# Substitutions in a minibinder against an HTH hxlR-type domain-containing protein

The target is an HTH hxlR-type domain-containing protein.

Target sequence: MYQPKLEKDIRCPLEYGLTVFGGKWKSRVICVLNEKGTLRYSSIRKEMTNITDAVLATTLKELIADDMIQRQQYDEILPRVEYSLTAKGQSVVPILQHICQWAGAYHTVDNEHAMTQCQTCDYNN

Starting minibinder: SEKERVKKYLKKNPTFKKGWNEIEKTFKKIKKVKKKGDSKKNKKELKKLDKQLDKLMDKYPFVFDVYMMAIMSELGEDI

Predicted starting complex, target first:
């Protein structure tokens, strides 16, 4: 189903998908949360290599805005915040795993240099 | 508001306030270096400051989480 909006340049579902979960950082956050579950910011940051806090903050805000991850805030004297995948975010994981299957046929990263979540991910089934 | 809750807690908790101020000072330095451009010298300084943030995150993990939450809630400016 198509839904016309101000963004006329989004002309197909593929462009929407790539906007929502594409790129280097959004897909990595999704994989980290799939592997680790619900995490505080500092825990996500530790799982992400070579990312600045400015970029991670922006990435998390965009994922929240697109309903790919959710922010759980506890009603305490000082806010405690954790992040987890939504059902929408969870639904992308098999798609990302298929990308990994395709990429693995053409580019091999040995296990020693793979990201931690990739080492434990069964993207080959 | 979450900003007001954080401010009240800062007044009541000197240890939390110390961690908060160290984190804020480091982010302010990063902002200043970013305004100078992308020279090799500035890239090296940003890398050093990013490592300092990693140490602060290890030292004050809860404070760092709250700091980042506050920034994300009020982001109209880059960190």
């Amino acid at each position: 189903m198509y839904q016309p909006k101000l963004e006329k340049d989004i002309r197909c579902p593929l462009e929407y998908g790539l906007t929502v979960f594409g790129g280097k950082w959004k897909s990595r956050v999704i994989c980290v949360l799939n592997e680790k579950g619900t995490l505080r910011y500092s825990s996500i940051r530790k799982e992400m290599t070579n990312i600045t806090d400015a970029v991670l903050a922006t990435t998390l805000k965009e994922l929240i805005a697109d309903d790919m991850i959710q922010r759980q805030q506890y009603d305490e004297i000082l806010p405690r915040v954790e992040y987890s995948l939504t059902a929408k975010g969870q639904s992308v994981v098999p798609i990302l795993q298929h990308i990994c299957q395709w990429a693995g046929a053409y580019h091999t990263v040995d296990n020693e240099h793979a990201m931690t979540q990739c080492q434990t991910c069964d993207y080959n089934n | 508001s979450e900003k007001e809750r954080v401010k009240k807690y800062l007044k009541k908790n000197p240890t939390f306030k110390k961690g908060w101020n160290e984190i804020e000072k480091t982010f302010k330095k990063i902002k200043k270096v970013k305004k100078k451009g992308d020279s090799k010298k500035n890239k090296k300084e940003l890398k050093k400051l990013d490592k300092q943030l990693d140490k602060l995150m290890d030292k004050y993990p809860f404070v760092f989480d709250v700091y980042m939450m506050a920034i994300m809630s009020e982001l109209g400016e880059d960190i």

None of these binders has been made or tested, so every structure and every effect on binding is a computed prediction.

## 1. Arg5Lys

In the binder's first helix, Arg5 forms a salt bridge with target Asp75 and hydrogen bonds to the backbone of target Glu76 and Ile77. With lysine in its place, the predicted effect is neutral, and the starting design remains the parent. Lys5 pairs with target Glu76 instead, which may make up for the lost contacts.

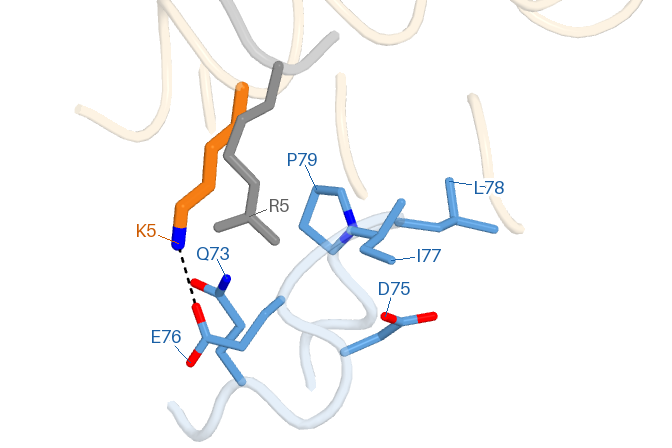
Arg5Lys beside target Gln73 and Asp75 through Pro79, with the old side chain gray, the new one orange and target residues blue. Only one of the repeated predictions is pictured each time, with dashes for its possible hydrogen bonds; the text counts only contacts that most of the models share.

## 2. Arg5Gln

The same arginine, with its links to target Asp75, Glu76 and Ile77, now becomes an uncharged glutamine. The predicted effect is positive, making this candidate the parent.

Gln5 hydrogen bonds to target Gln73, taking over from binder Glu2. In helix 4, binder Phe62, Met68 and Met69 gain contacts with target Arg80, Asp53 and Arg71, respectively. The benefit may therefore lie partly in how the whole binder settles against the target.

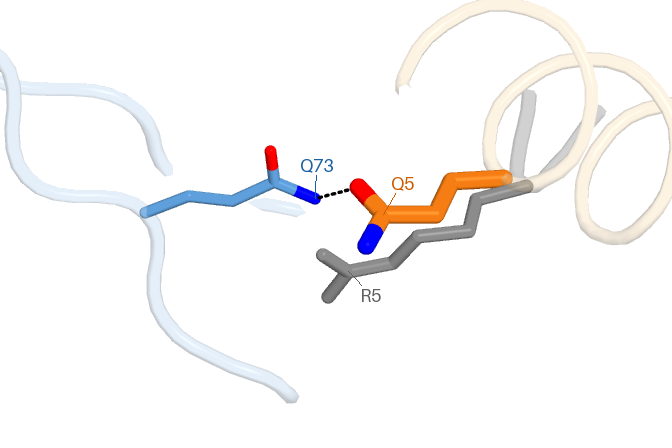
Arg5Gln and target Gln73, with the old binder laid onto the new pose.

## 3. Lys34Tyr and Asp54Gln

Binder Lys34, in helix 2, only grazes target Ala54, while binder Asp54, in helix 3, forms a salt bridge with target Arg45. Together the substitutions have a negative predicted effect, and neither is kept.

Tyr34 finds no lasting partner, and Gln54 rests against Arg45 without a complementary charge. Losing the salt bridge is a plausible cause, though the two changes cannot be separated.

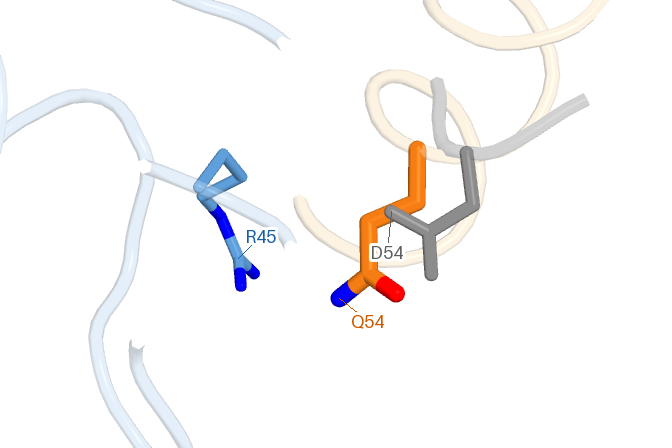
Asp54Gln next to target Arg45.

## 4. Phe62Tyr and Met72Tyr

Both positions lie in helix 4, where Phe62 contacts target Arg40 and Arg80, and Met72 contacts target Ala57 and Leu60. The predicted effect is strongly negative, so the parent stands.

Tyr62 touches target Arg40 and Leu78. Tyr72 leaves Ala57 and Leu60 for target Lys61, Ile64 and Arg71. A rigid ring with a polar tip may fit that small hydrophobic patch poorly, although either tyrosine could be responsible.

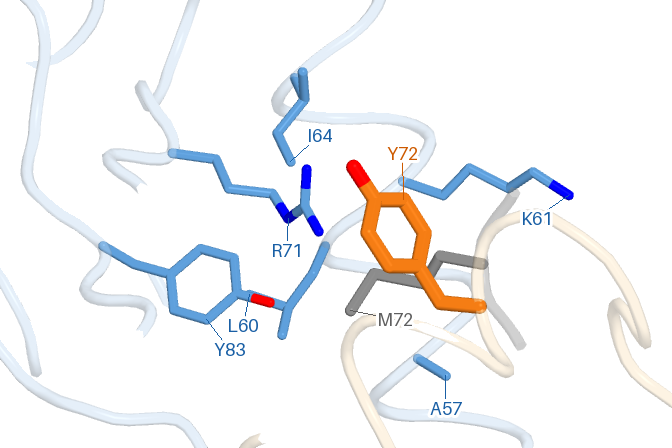
Met72Tyr among target Ala57, Leu60, Lys61, Ile64, Arg71 and Tyr83.

## 5. Glu2Asp

In the parent, Glu2 of helix 1 forms a salt bridge with target Arg71. Shortening it to aspartate makes no appreciable difference to the prediction, and glutamate stays. Asp2 makes the same bridge, suggesting that either acid has enough reach.

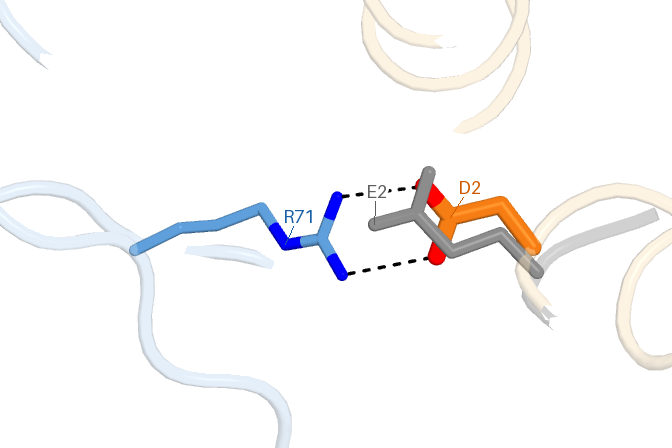
Glu2Asp beside target Arg71.

## 6. Met68Leu

Met68 extends from helix 4 to lie against target Tyr41 and Asp53. Leucine here has a strongly negative predicted effect and is dropped.

Leu68 keeps Tyr41 but loses Asp53, and binder Asp65 loses its hydrogen bonds to target Ser42. Leucine is similar in size to methionine but branched and shorter in reach, which may disturb the seating of the helix.

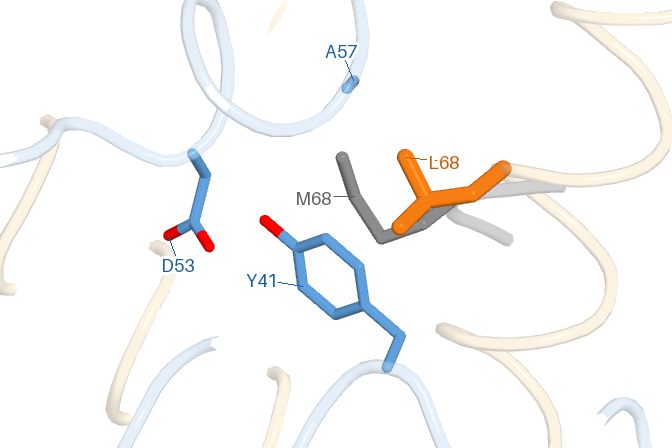
Met68Leu with target Tyr41, Asp53 and Ala57.

## 7. Met68Phe and Leu75Tyr

This candidate puts a ring where Met68 meets target Tyr41 and Asp53, and another at Leu75, a binder loop residue with no stable target contact in the parent. The prediction is strongly negative, and both are discarded.

Phe68 touches target Tyr41 and Ala57, while Tyr75 stays unengaged. Neither Phe68 nor binder Phe64 contacts target Asp53. Crowding by the ring at 68 is a reasonable guess, but that change is not tried alone.

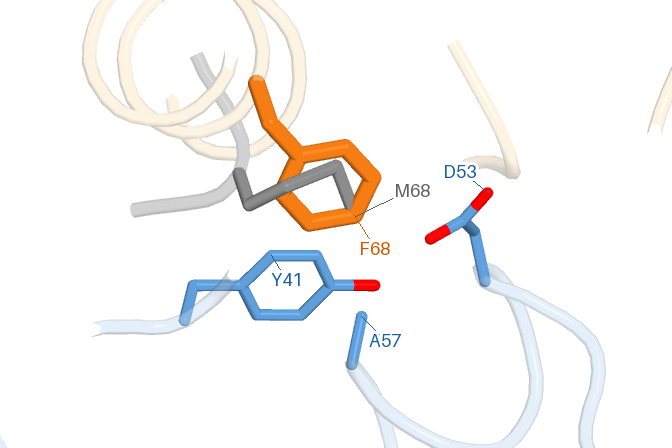
Met68Phe with target Tyr41, Asp53 and Ala57.

## 8. Met68Gly

Glycine removes the side chain that spans target Tyr41 and Asp53 altogether. A large negative effect is predicted, and Met68 is retained.

Gly68 hardly reaches Tyr41, and binder Phe62 loses target Arg40 and Arg80. Glycine probably leaves a gap and may also destabilize the helix. Taken with the leucine and phenylalanine candidates, this suggests that the site suits a long, flexible, unbranched side chain.

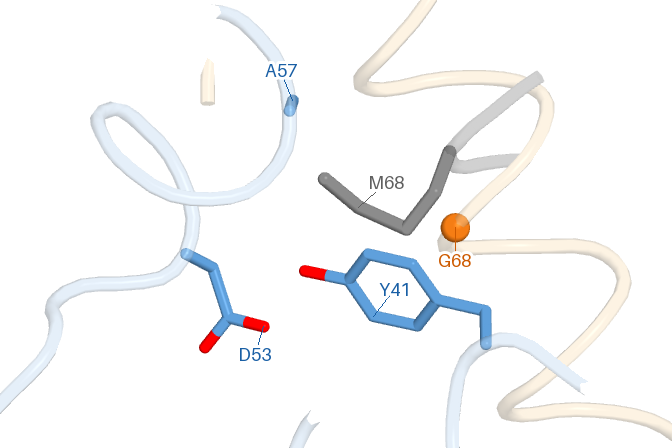
Met68Gly with target Tyr41, Asp53 and Ala57.

## 9. Met57Leu

Met57, in helix 3, lies against target Ser42, Arg45 and Lys46. Its replacement by leucine has a positive predicted effect, and Leu57 joins Gln5 in the parent.

Leu57 touches the same residues, so the contacts do not explain the gain. Leucine favors helices and has less flexibility to lose on binding, which might help against the hydrocarbon stems of arginine and lysine. The contrast with Met68Leu shows how much a substitution depends on its surroundings.

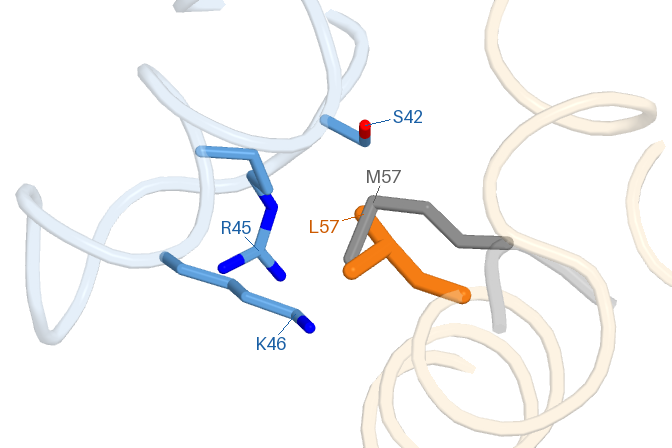
Met57Leu against target Ser42, Arg45 and Lys46.

## 10. Phe62Thr

Phe62, which in this parent leans on target Arg40, becomes the smaller threonine. The predicted effect is neutral, and the parent is unchanged. Thr62 only brushes Arg40, while binder Asp65 gains packing against target Ser42. The ring's contact appears dispensable.

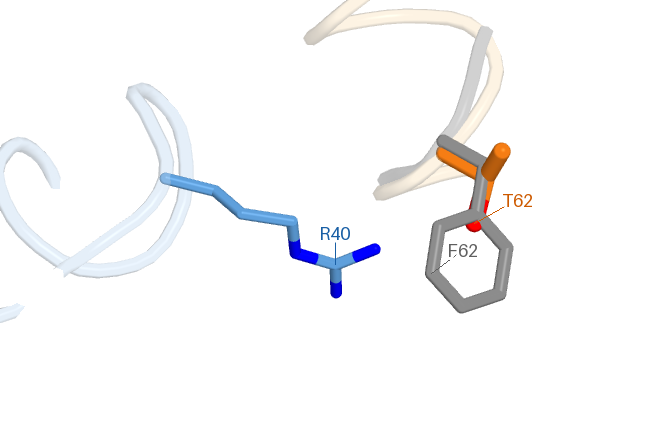
Phe62Thr beside target Arg40.

## 11. Pro61Gln and Phe62Asp

Early in helix 4, Pro61 makes glancing contact with target Ser42, and Phe62 rests on target Arg40. Changing both gives a strongly negative prediction, and the candidate is set aside.

The binder cannot be placed reliably, so there are no new contacts to interpret. Since threonine is tolerated at 62, loss of the ring alone is an unlikely cause. An added charge near binder Asp58 and Asp65, or removal of a proline that shapes the helix's start, could be responsible.

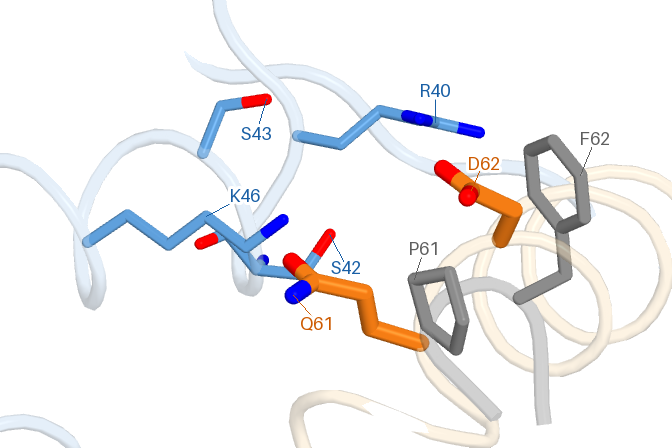
Pro61Gln and Phe62Asp laid onto the parent's pose, near target Arg40, Ser42, Ser43 and Lys46.

## 12. Ile79Leu

Ile79, the binder's C-terminal residue, contacts target Ala54. Swapping it for leucine leaves the prediction about level, so isoleucine stays. Leu79 covers the same alanine, and the position of the branch seems to matter little here.

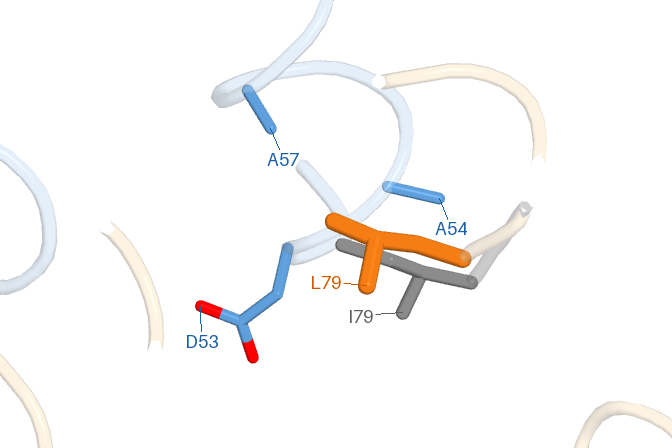
Ile79Leu near target Asp53, Ala54 and Ala57.

## 13. Met72Ile and Leu75Trp

Met72 now contacts Ala57, Leu60 and Lys61 on a target helix, while binder Leu75 has no consistent partner. For this pair the predicted effect is positive, and both substitutions enter the parent.

Ile72 keeps those contacts and adds target Tyr41. Elsewhere, binder Ser73 gains a hydrogen bond to target Arg71, and binder Val6 meets target Pro79. Trp75 makes no persistent contact. A compact hydrophobic residue at 72 plausibly fits the patch well, but a contribution from the tryptophan cannot be excluded.

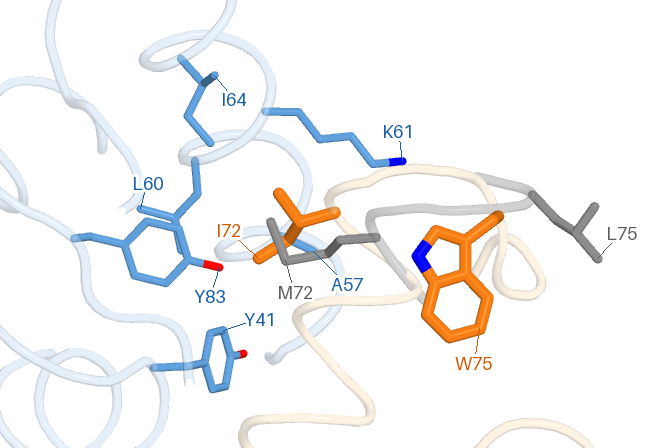
Met72Ile and Leu75Trp with target Tyr41, Ala57, Leu60, Lys61, Ile64 and Tyr83.

## 14. Asp65Tyr

Asp65, in helix 4, lies against target Arg40, forms a salt bridge with it, and hydrogen bonds to both the backbone and side chain of target Ser42. Tyrosine's predicted effect is strongly negative, and aspartate is kept.

No trustworthy arrangement of the complex emerges. A small carboxylate can accept several hydrogen bonds while pairing with a positive charge, and a bulky neutral ring probably cannot reproduce that network.

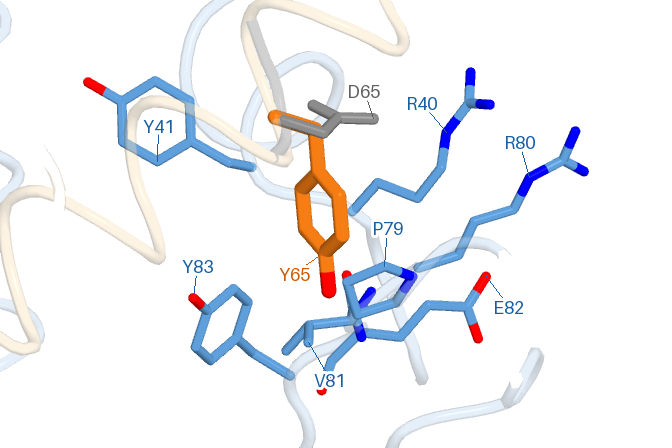
Asp65Tyr laid onto the parent's pose, near target Arg40, Tyr41 and Pro79 through Tyr83.

## 15. Phe64Ser

One helical turn from Met68, binder Phe64 shares its partners, target Tyr41 and Asp53. Serine brings a large negative predicted effect and is not carried forward.

Ser64 loses both and merely skims target Ser42. Binder Phe27 also loses target Asp53, and binder Leu57 slips off target Ser42 and Lys46. The ring seems to support the packing of neighboring helices as well as its own.

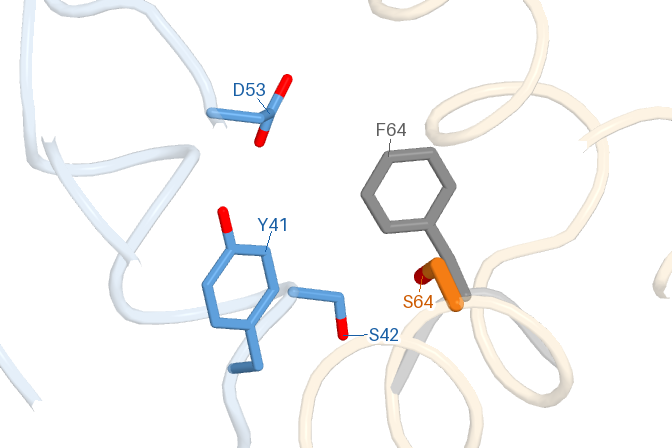
Phe64Ser with target Tyr41, Ser42 and Asp53.

## 16. Asp54His and Ile72Lys

Binder Asp54 pairs with target Arg45 but also sits near the like charge of target Asp53. Ile72 contacts target Tyr41, Ala57, Leu60 and Lys61. The combined predicted effect is strongly negative, leaving the parent in place.

His54 scarcely meets Arg45, and Lys72 has no settled target contact. Lysine is probably costly to bury on a hydrophobic patch beside another lysine. The salt bridge disappears too, so the share due to each substitution is unknown.

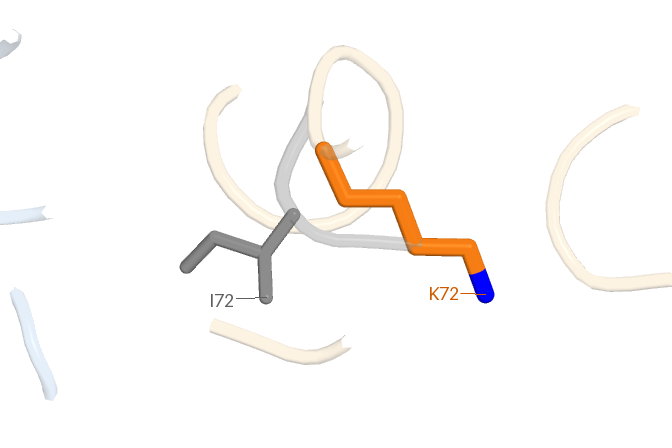
Ile72Lys, with the old binder laid onto the new pose and no target residue close enough to draw.

## 17. Tyr9Gln

Tyr9, in helix 1, rests on Ile77 and Leu78 in a target loop. With glutamine the prediction is essentially unchanged, and tyrosine remains. Gln9 keeps only Leu78, while binder Val66 replaces Val6 against target Pro79. Covering Ile77 appears to add little.

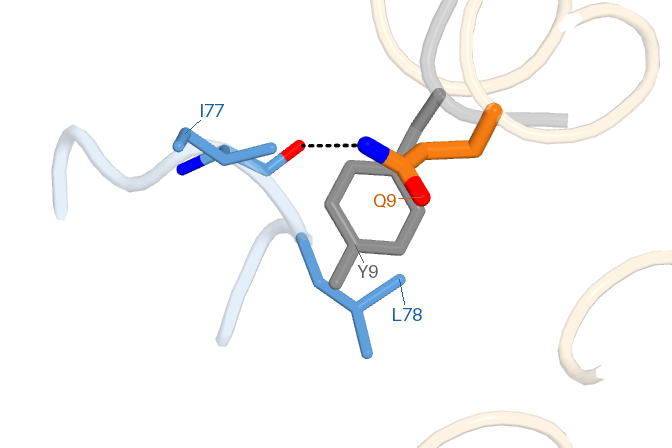
Tyr9Gln beside target Ile77 and Leu78.

## 18. Met68Asn and Met69Trp

These helix 4 neighbors face different patches: Met68 meets target Tyr41 and Asp53, and Met69 meets target Pro79 and Val81. The predicted effect is strongly negative, and both methionines stay.

Asn68 retains Tyr41 but not Asp53. Trp69 keeps its position's contacts and adds a hydrogen bond to target Gln73, while helix 1 loses contacts with target Arg71, Glu76 and Pro79. The result fits the earlier sensitivity at 68, although the bulky tryptophan may also displace helix 1.

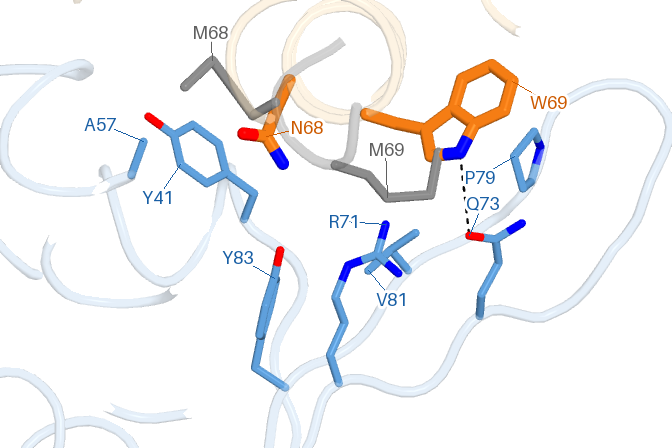
Met68Asn and Met69Trp among target residues including Tyr41, Gln73, Pro79 and Val81.

## 19. Leu57Ile

Leu57, lying against target Ser42, Arg45 and Lys46, becomes its isomer isoleucine. The predicted effect is neutral, so leucine is retained. Ile57 trades Lys46 for target Tyr41, apparently an even exchange.

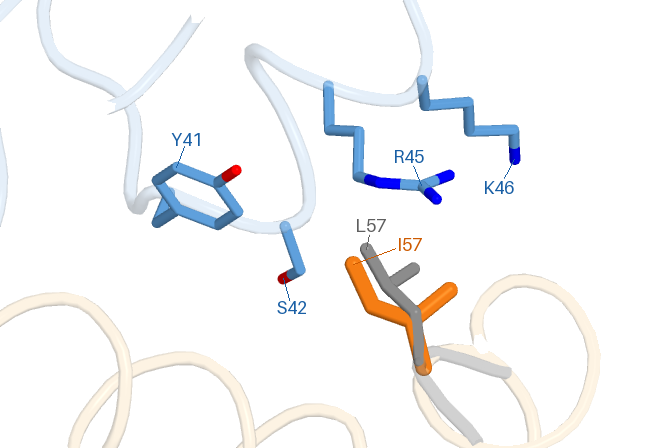
Leu57Ile with target Tyr41, Ser42, Arg45 and Lys46.

## The resulting design

The best design is candidate 13, which carries Arg5Gln, Met57Leu, Met72Ile and Leu75Trp. Relative to the start, their predicted effect is strongly positive, and the interface is modelled with confidence.

Final sequence: SEKEQVKKYLKKNPTFKKGWNEIEKTFKKIKKVKKKGDSKKNKKELKKLDKQLDKLLDKYPFVFDVYMMAIISEWGEDI

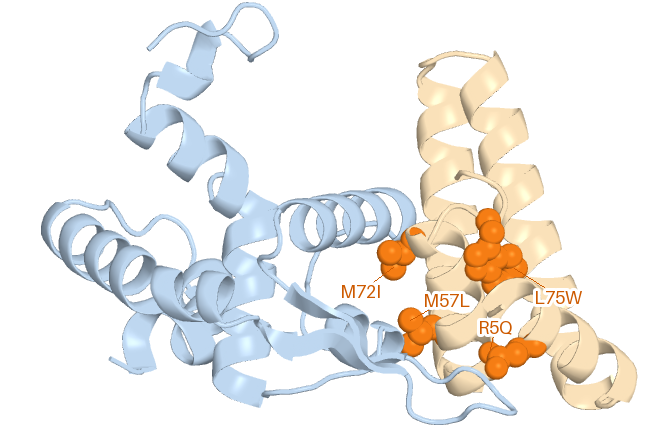
The whole final complex, with the target pale blue, the binder pale orange and side chains that differ from the start as orange spheres.

## What this target wants from a binder

The predictions favor an interface built on binder helix 4. Around target Tyr41, they prefer an aromatic Phe64, a flexible Met68 and a hydrophobic residue at 72 that also covers target Ala57 and Leu60. Isoleucine does best there, though it is seen only alongside Trp75. Binder Asp65 supplies the polar anchor to target Arg40 and Ser42.

Beyond that helix, they favor leucine or isoleucine at binder position 57, glutamine over a positive charge at 5, and probably an acid at 54 facing target Arg45. The binder tolerates Glu2Asp, Tyr9Gln, Phe62Thr and Ile79Leu without predicted gain.

The predictions argue most clearly against replacing Met68, shrinking Phe64 to serine, or putting a bulky neutral ring at 65. On the less direct evidence of paired substitutions, they also disfavor lysine or tyrosine at 72, removing the charge at 54, and combining Pro61Gln with Phe62Asp.